A patch that mixes charged side chains, oily ones and the backbone of β-strands poses a chemical problem: a binder must cover the greasy parts without burying polar groups that have no partner. The site here is such a patch on FmdE, a protein of the molybdenum formylmethanofuran dehydrogenase operon in Intestinibacter. The binder is a nanobody. None of these designs was made or tested, so every structure and binding effect is a prediction.

Target, possibly one domain of the protein: MKFDKELWEKVTEFHGHKCPGIAMGFKMCEAVVLEMDVNTLEDEVICISENKTCPVDAVRFIFGCTEDNQKLEIRPSDNLAFSFFNKVNGEKLKVQLRELNKDKKMDKNECMNYILNANPFDLVVFSEPVFGF

Starting nanobody: QVQLQESGGGLVQAGGSLRLSCAASGRTFSKYNMGWFRQAPGKEREFVTAIRATDGSTNYADSVKGRFTISRDNAKNTAYLQMNSLKPEDTAVYYCAGQRSTSDLKEEYFLYWGQGTQVTVSS

A model of the two together, with the target as the first chain:
């Protein structure tokens, strides 16, 4: 899966609008696909999300993890973090959004574009999941 | 994903030296910061040292400065921990760990871990 403009447009169409939150989720998913051995179309992936707002729709669209198919569970915290488990190969990781360095105020469009243009590994940290799958 | 395997642990007398190795396989080693952590019985795991992928800069816990040296060999996909002037207090299981080169050197941000190798320093 390529994280290009076409995928971005599809994710935002699914979400219903463009915002910094869905851009954060989009880039977090990009980081996961680059670090984790996963085929988002073929693999059976489970996600536990600590976030319940806009970023989670990127997980729903890109990984097909939803509450309805029991592949997504929301366990809220103060963190923007997703824990993934690939049932096909046993790989797992947690991705968390960094505190972004905001030396200057940006409007929503500027913030969104900063996020979309960033190297995904500059936006996130990885750790071992603390949740059991 | 990256797989890490430690070697070189064992029993050594106080004042002696030991060299640990951490062989990495899987993804490209040169993109990962490498660190060493240790855990003595009944204690929390603690940071020992790390070496950054980008510039080879190093960080050491105060308890090991001047005695331990971390290095890396990207051609061999291996990190090393040279331990000199060993003390009984250095007795622990030593873990090699890896993280993406852009991460802070916090234990929670090390994603990949070896199984550990025992180092025992006798008095």
């Amino acid at each position: 899966m390529k994280f290009d403009k076409e995928l971005w447009e599809k994710v935002t169409e699914f979400h219903g609008h463009k915002c910094p939150g869905i851009a954060m989720g989009f880039k977090m998913c990009e980081a996961v696909v680059l670090e984790m051995d996963v085929n988002t179309l073929e693999d059976e992936v489970i996600c536990i999300s600590e976030n319940k707002t806009c970023p989670v729709d990127a997980v729903r669209f890109i990984f097909g993890c939803t509450e309805d198919n029991q592949k997504l569970e929301i366990r809220p915290s103060d963190n923007l973090a997703f824990s993934f488990f690939n049932k096909v190969n046993g790989e797992k990781l947690k991705v968390q959004l960094r505190e972004l360095n905001k030396d200057k105020k940006m409007d929503k469009n500027e913030c969104m574009n900063y996020i979309l243009n960033a190297n995904p590994f500059d936006l996130v940290v990885f750790s071992e999941p603390v949740f059991g799958f | 994903q990256v797989q890490l395997q430690e070697s070189g642990g064992g029993l050594v007398q106080a004042g002696g030296s030991l060299r640990l190795s951490c062989a990495a396989s899987g993804r490209t080693f040169s993109k990962y910061n490498m660190g060493w952590f240790r855990q003595a019985p009944g204690k929390e795991r603690e940071f020992v040292t790390a070496i950054r992928a980008t510039d080879g800069s190093t960080n050491y816990a105060d308890s090991v400065k001047g005695r331990f040296t971390i290095s890396r060999d990207n051609a061999k996909n291996t990190a090393y921990l040279q331990m000199n002037s060993l003390k009984p207090e250095d007795t622990a299981v030593y873990y090699c760990a890896g993280q993406r080169s852009t991460s802070d050197l916090k234990e929670e941000y090390f994603l990949y871990w070896g199984q550990g190798t025992q180092v025992t320093v006798s008095s």

Numbering runs sequentially along each chain, not by an antibody scheme. The target offers L34, E35 and F121 on helices, E91 to L93 and V124 to S127 on strands, and R98 and E128 on loops. Each variant changes the nanobody and is compared with the reference, the best design so far.

## Aromatics in two loops

What does R27Y/Y109F, written R27->Y/Y109->F, do? R27 in CDR1 hydrogen-bonds to the backbone of target L34 and E35, while Y109 in CDR3 rests against target V125.

Predicted affinity falls sharply, and the variant has no reliable placement on the target. Tyrosine probably cannot reproduce arginine's backbone bonds, but the lost hydroxyl at 109 may also matter.

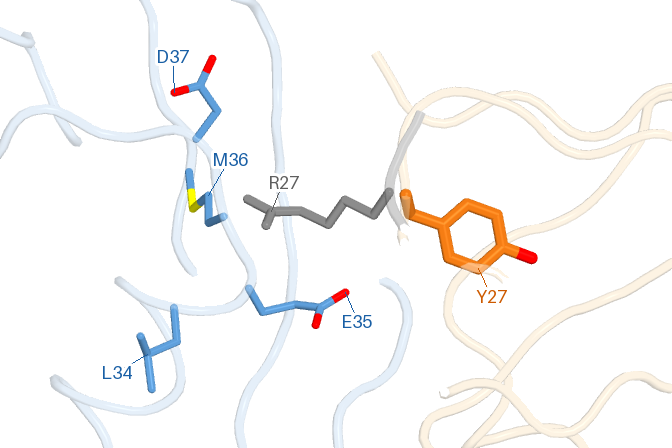
R27->Y overlaid on the reference pose near target L34, E35, M36 and D37, with the old side chain gray, the new one orange and target residues blue. Each close-up shows one of several predicted models, with close polar atoms joined by dashes; some don't hold up in repeat predictions, and the text doesn't count them.

## Serine at 112

How does Y112->S fare? This CDR3 tyrosine hydrogen-bonds to target E35.

The result is a large fall in predicted affinity, with no dependable pose. Serine keeps a hydroxyl but is probably too short to reach E35, and in this design nothing appears to compensate.

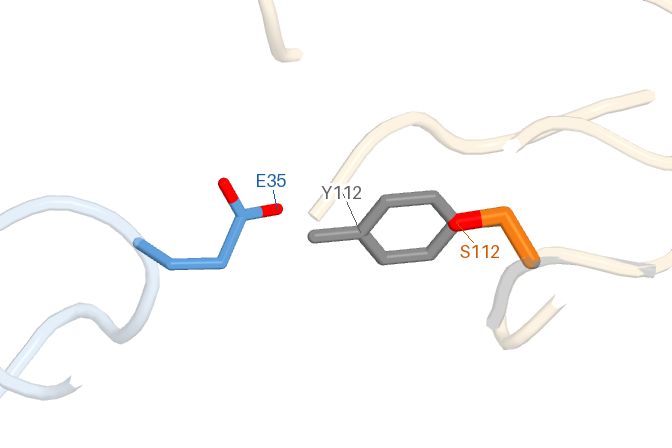
Y112->S overlaid on the reference pose beside target E35.

## Lysine at 112

Can Y112->K replace the hydrogen bond to target E35 with a charge pair?

Predicted affinity falls steeply, and the binding position is uncertain. An opposite charge is evidently not enough here, perhaps because flexible lysine does not hold its place as a ring does.

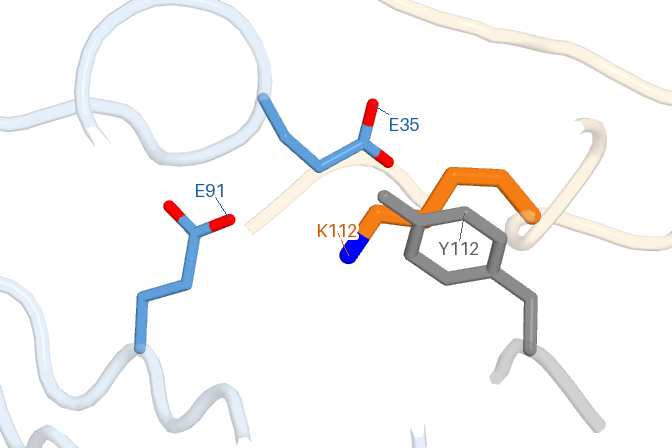
Y112->K with target E35 and E91.

## Proline and glycine in CDR3

What follows from R100->P/Y109->G? R100 forms a salt bridge with target E35 and lies against F121, and Y109 covers target V125.

Predicted affinity falls a long way, leaving no trustworthy pose. Both contacting side chains are gone, and proline's stiffness or glycine's freedom could reshape the loop. Their shares cannot be separated.

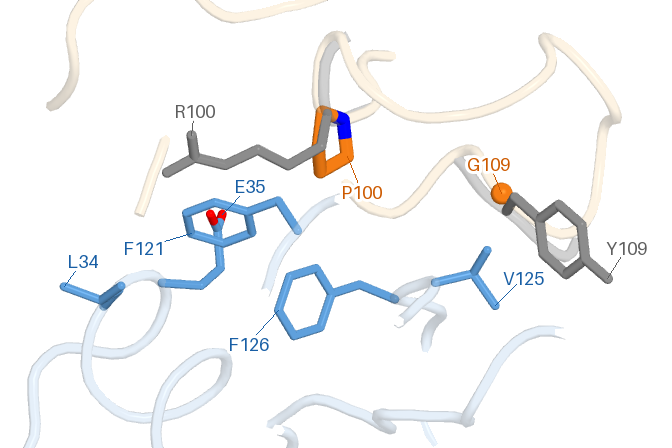
R100->P/Y109->G overlaid on the reference pose near target L34, E35, F121, V125 and F126.

## Arginine at 111

What is the effect of L111->R? This CDR3 leucine nestles against target L93, F126 and S127.

A large fall in predicted affinity follows, and the complex cannot be placed with confidence. A long, charged side chain probably fits poorly against this largely oily spot.

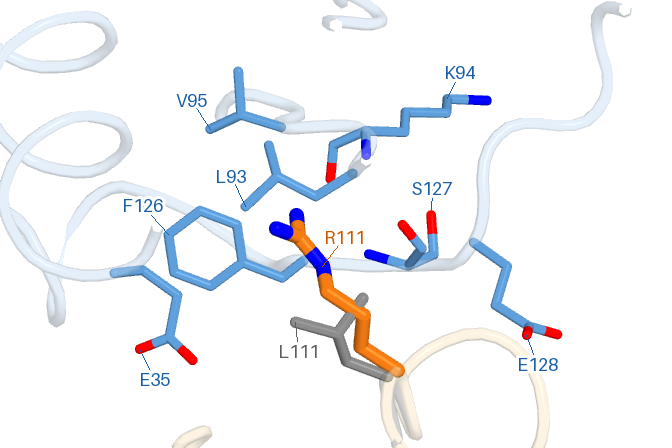
L111->R overlaid on the reference pose near target E35, L93, F126 and S127.

## Asparagine at 100

Does R100->N suit the position that pairs with target E35 and touches F121?

Predicted affinity falls, though less drastically than in the preceding variants, and the pose is uncertain. Asparagine is polar but short and neutral, so it likely supplies neither arginine's salt bridge nor its reach.

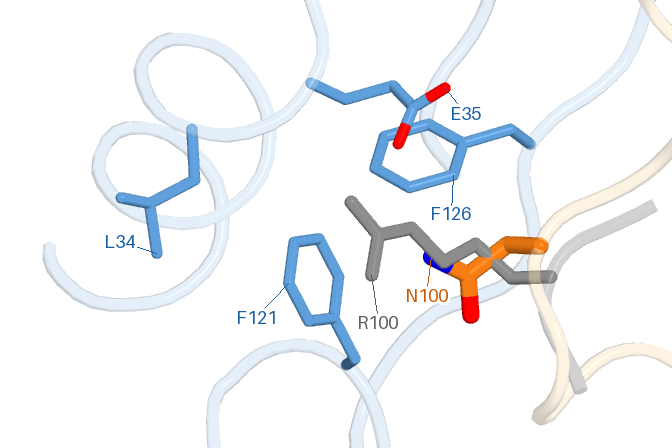
R100->N with target L34, E35, F121 and F126.

## Glutamate at 112

What happens when Y112->E replaces the hydrogen-bond donor to target E35?

Predicted affinity falls heavily, and no clear pose emerges. Repulsion between the acids is plausible, but serine and lysine also do badly in this reference, so losing tyrosine may be explanation enough.

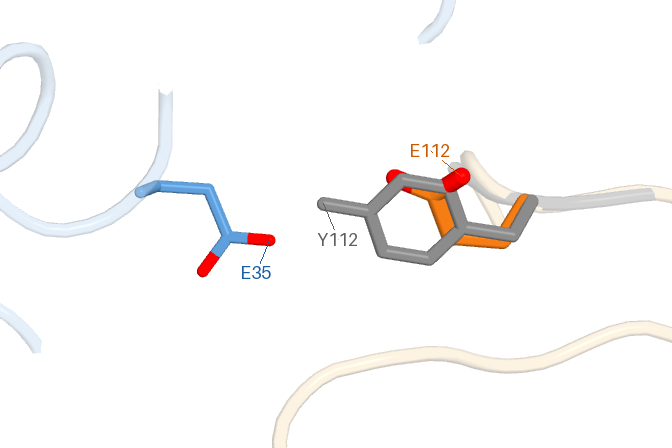
Y112->E overlaid on the reference pose beside target E35.

## Positions 102 and 112

How does T102->V/Y112->E compare? T102 in CDR3 hydrogen-bonds through its backbone to target R98 and also bonds to the backbone of target F121. Y112 bonds to target E35.

Predicted affinity again falls far, without a credible pose. Valine lacks threonine's hydroxyl, but Y112->E is already very costly alone, so this says little about position 102.

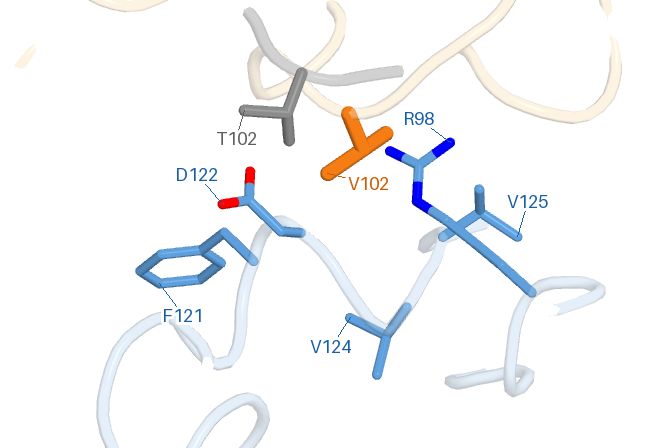
T102->V overlaid on the reference pose near target R98, F121, D122, V124 and V125.

## Glutamine at 109

Is Y109->Q a match for target V125, which the tyrosine leans on?

Predicted affinity falls markedly, and the placement becomes unreliable. This single change suggests that a flexible amide covers valine less well than tyrosine's broad ring.

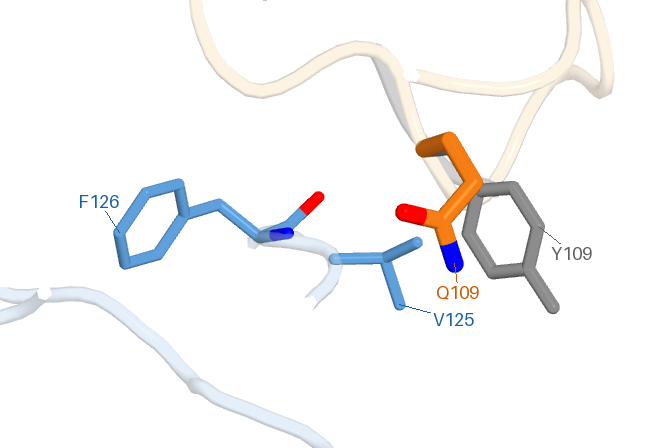
Y109->Q overlaid on the reference pose near target V125 and F126.

## Two smaller side chains

What comes of Y32->T/Y109->A? Y32 in CDR1 hydrogen-bonds to target E35, and Y109 contacts target V125.

The fall in predicted affinity is large, with no settled pose. Threonine may be too short for E35 and alanine too small to cover V125. Either could account for it.

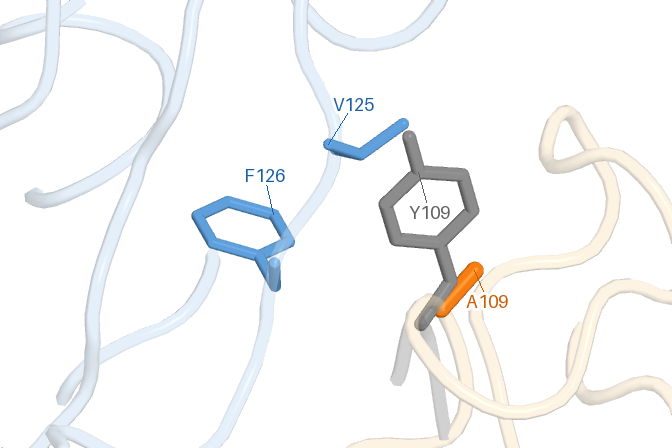
Y109->A overlaid on the reference pose near target V125 and F126.

## Aliphatics at 100 and 111

Where does R100->L/L111->V lead? R100 engages target E35 and F121, while L111 meets target L93, F126 and S127.

Predicted affinity falls substantially, and the pose is in doubt. Leucine cannot form a salt bridge, and valine may underfill the space at 111, but neither is isolated here.

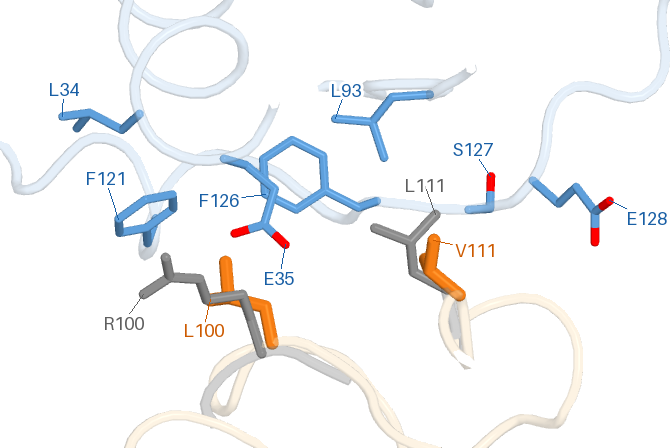
R100->L/L111->V with target L34, E35, L93, F121, F126 and S127.

## Isoleucine at 111

Does L111->I, which moves only a branch point, matter beside target L93, F126 and S127?

Predicted affinity rises, and this variant becomes the reference. I111 keeps those contacts and also touches target E35. Branching nearer the backbone probably improves the fit while preserving size and oiliness.

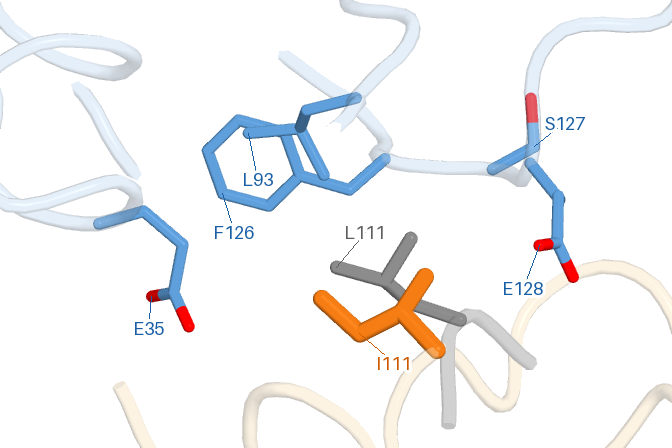
L111->I with target E35, L93, F126, S127 and E128.

## Aspartate at 33

What does N33->D do at a CDR1 position with no lasting target contact?

Predicted affinity falls, so the change is dropped. D33 makes no lasting contact either, but the nanobody shifts. Its Q1, R100 and S101 gain hydrogen bonds to target K92, L34 and N119, respectively. Meanwhile R27 loses its bond to target L34, and T102 loses those to target R98 and F121. The new charge seems to act indirectly, by a route the contacts do not reveal.

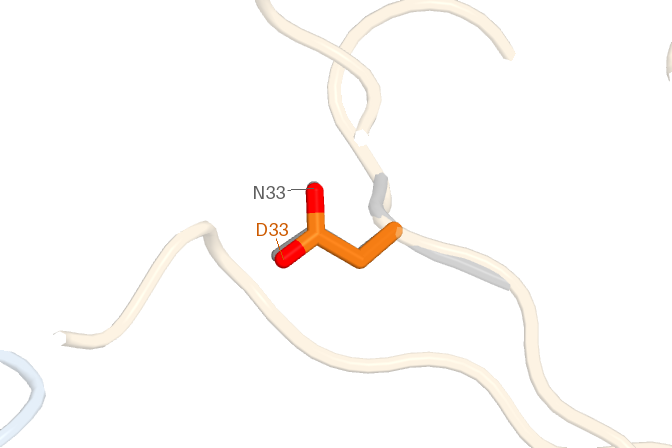
N33->D with the earlier binder overlaid on the new pose and no target residue close enough to draw.

## Positions 32 and 108

How does Y32->R/E108->Y fare? Y32 bonds to and lies against target E35, whereas E108 in CDR3 only grazes target F126, S127 and E128.

Predicted affinity falls sharply, and no dependable pose remains. Arginine may not fit where the ring sits, or the new tyrosine may crowd the target's strand.

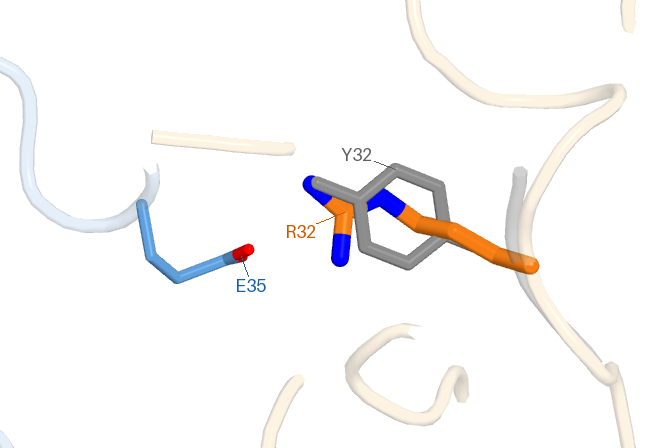
Y32->R overlaid on the reference pose beside target E35.

## Positions 100 and 103

What about R100->L/S103->Y? R100 holds target E35 and F121, while S103 in CDR3 just brushes target R98 and V125.

There is a steep fall in predicted affinity, and the placement is unclear. Every replacement of R100 has fared poorly, which points to the lost salt bridge, though tyrosine's bulk may contribute.

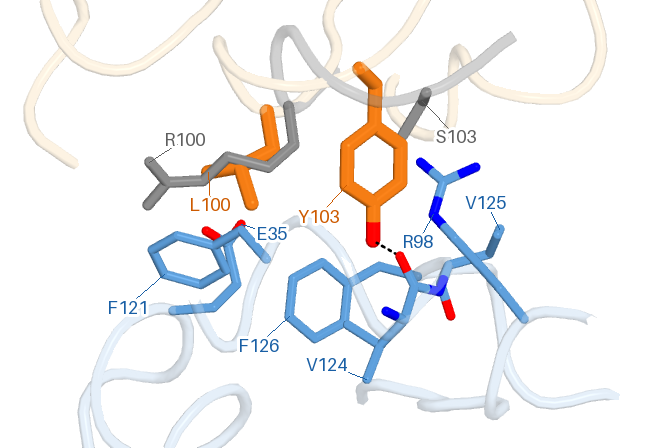
R100->L/S103->Y with target E35, R98, F121, V124, V125 and F126.

## Serine at 112, beside I111

What does Y112->S do now that its neighbor is isoleucine? Here the tyrosine both bonds to and rests on target E35.

Predicted affinity rises, and the new reference carries I111 and S112. Serine has no persistent target contact. Instead, the nanobody's framework residue Q1 settles against target E35, forms a backbone-to-backbone hydrogen bond with it, and bonds to the backbone of target K92.

Removing the ring may make room for Q1. The same change is very costly beside L111, so the benefit depends on I111, perhaps because isoleucine's own contact with E35 makes the tyrosine dispensable.

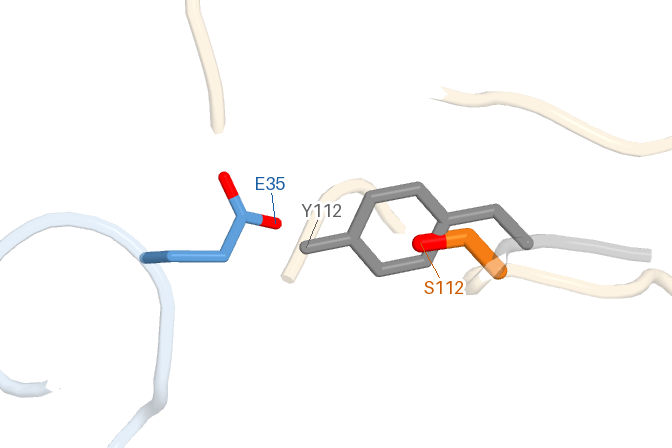
Y112->S with target E35.

## Positions 102 and 103

What is the effect of T102->D/S103->W? T102 bonds to target R98 and the F121 backbone, and S103 lightly touches target R98 and V125.

Predicted affinity falls greatly, with no convincing pose. Charged aspartate cannot donate a hydrogen bond as threonine's hydroxyl can, and tryptophan may be too large. Either or both could be responsible.

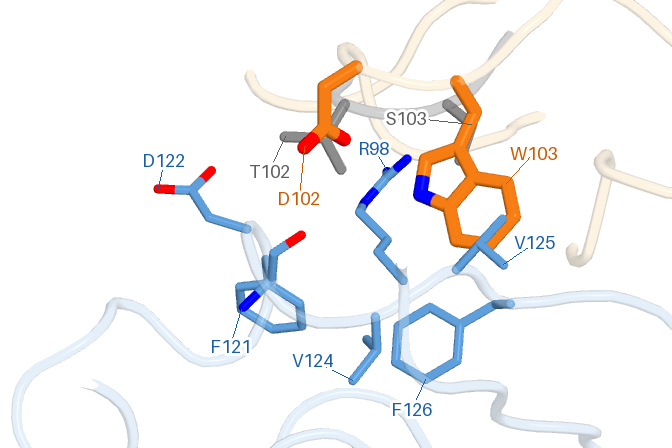
T102->D/S103->W overlaid on the reference pose near target R98, F121, D122, V125 and F126.

## Positions 54 and 103

How does T54->S/S103->Q compare? T54 in CDR2 has no sustained target contact, and S103 only skims target R98 and V125.

Predicted affinity rises strongly, and both changes are kept. S54 still has no sustained contact, while Q103 lies along target V125 and F126 and hydrogen-bonds to the F126 backbone. Glutamine's length and amide probably let it reach the strand, although the two changes are not tried separately.

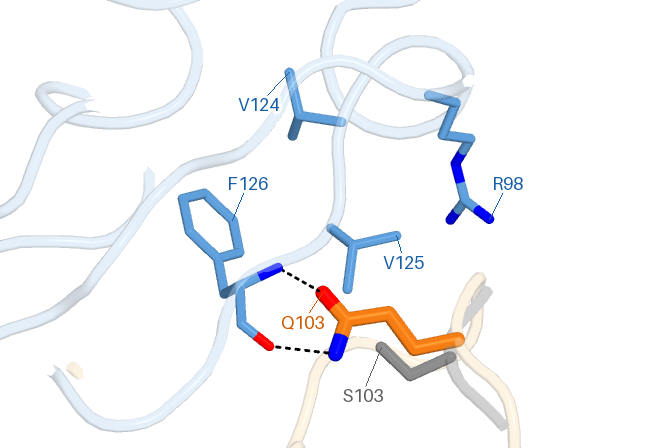
S103->Q with target R98, V124, V125 and F126.

## What this target wants

The best design overall carries T54->S/S103->Q/L111->I/Y112->S. Its predicted affinity is far above that of the start, and its modelled interface is confident.

Final nanobody: QVQLQESGGGLVQAGGSLRLSCAASGRTFSKYNMGWFRQAPGKEREFVTAIRASDGSTNYADSVKGRFTISRDNAKNTAYLQMNSLKPEDTAVYYCAGQRSTQDLKEEYFISWGQGTQVTVSS

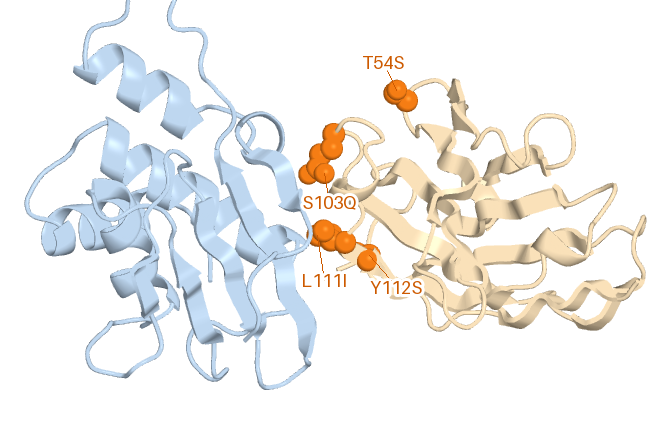
The final complex, with the target pale blue, the nanobody pale orange and the side chains that differ from the start as orange spheres.

The predictions favor surrounding target E35 with partners: a salt bridge from the nanobody's R100, a hydrogen bond from Y32, and backbone contacts through Q1 and R27. R27 also pairs with target D37. A small serine at 112 is favored beside I111, but not beside leucine.

Along the target's strands, they favor oily, branched isoleucine at 111 against L93 and F126, tyrosine at 109 over V125 and S127, and glutamine at 103 reaching the F126 backbone. The nanobody's T102 ties in target R98 and F121, while its R45, E108 backbone and W113 engage target E128. Support for R27, Y32 and T102 is less direct, since they are only changed in pairs.

The predictions argue against removing the arginine at 100, losing the ring at 109, putting arginine at 111 or introducing aspartate at 33. Charged residues at 112 fare badly beside L111, and large aromatics at 103 appear only in paired changes that lower predicted affinity.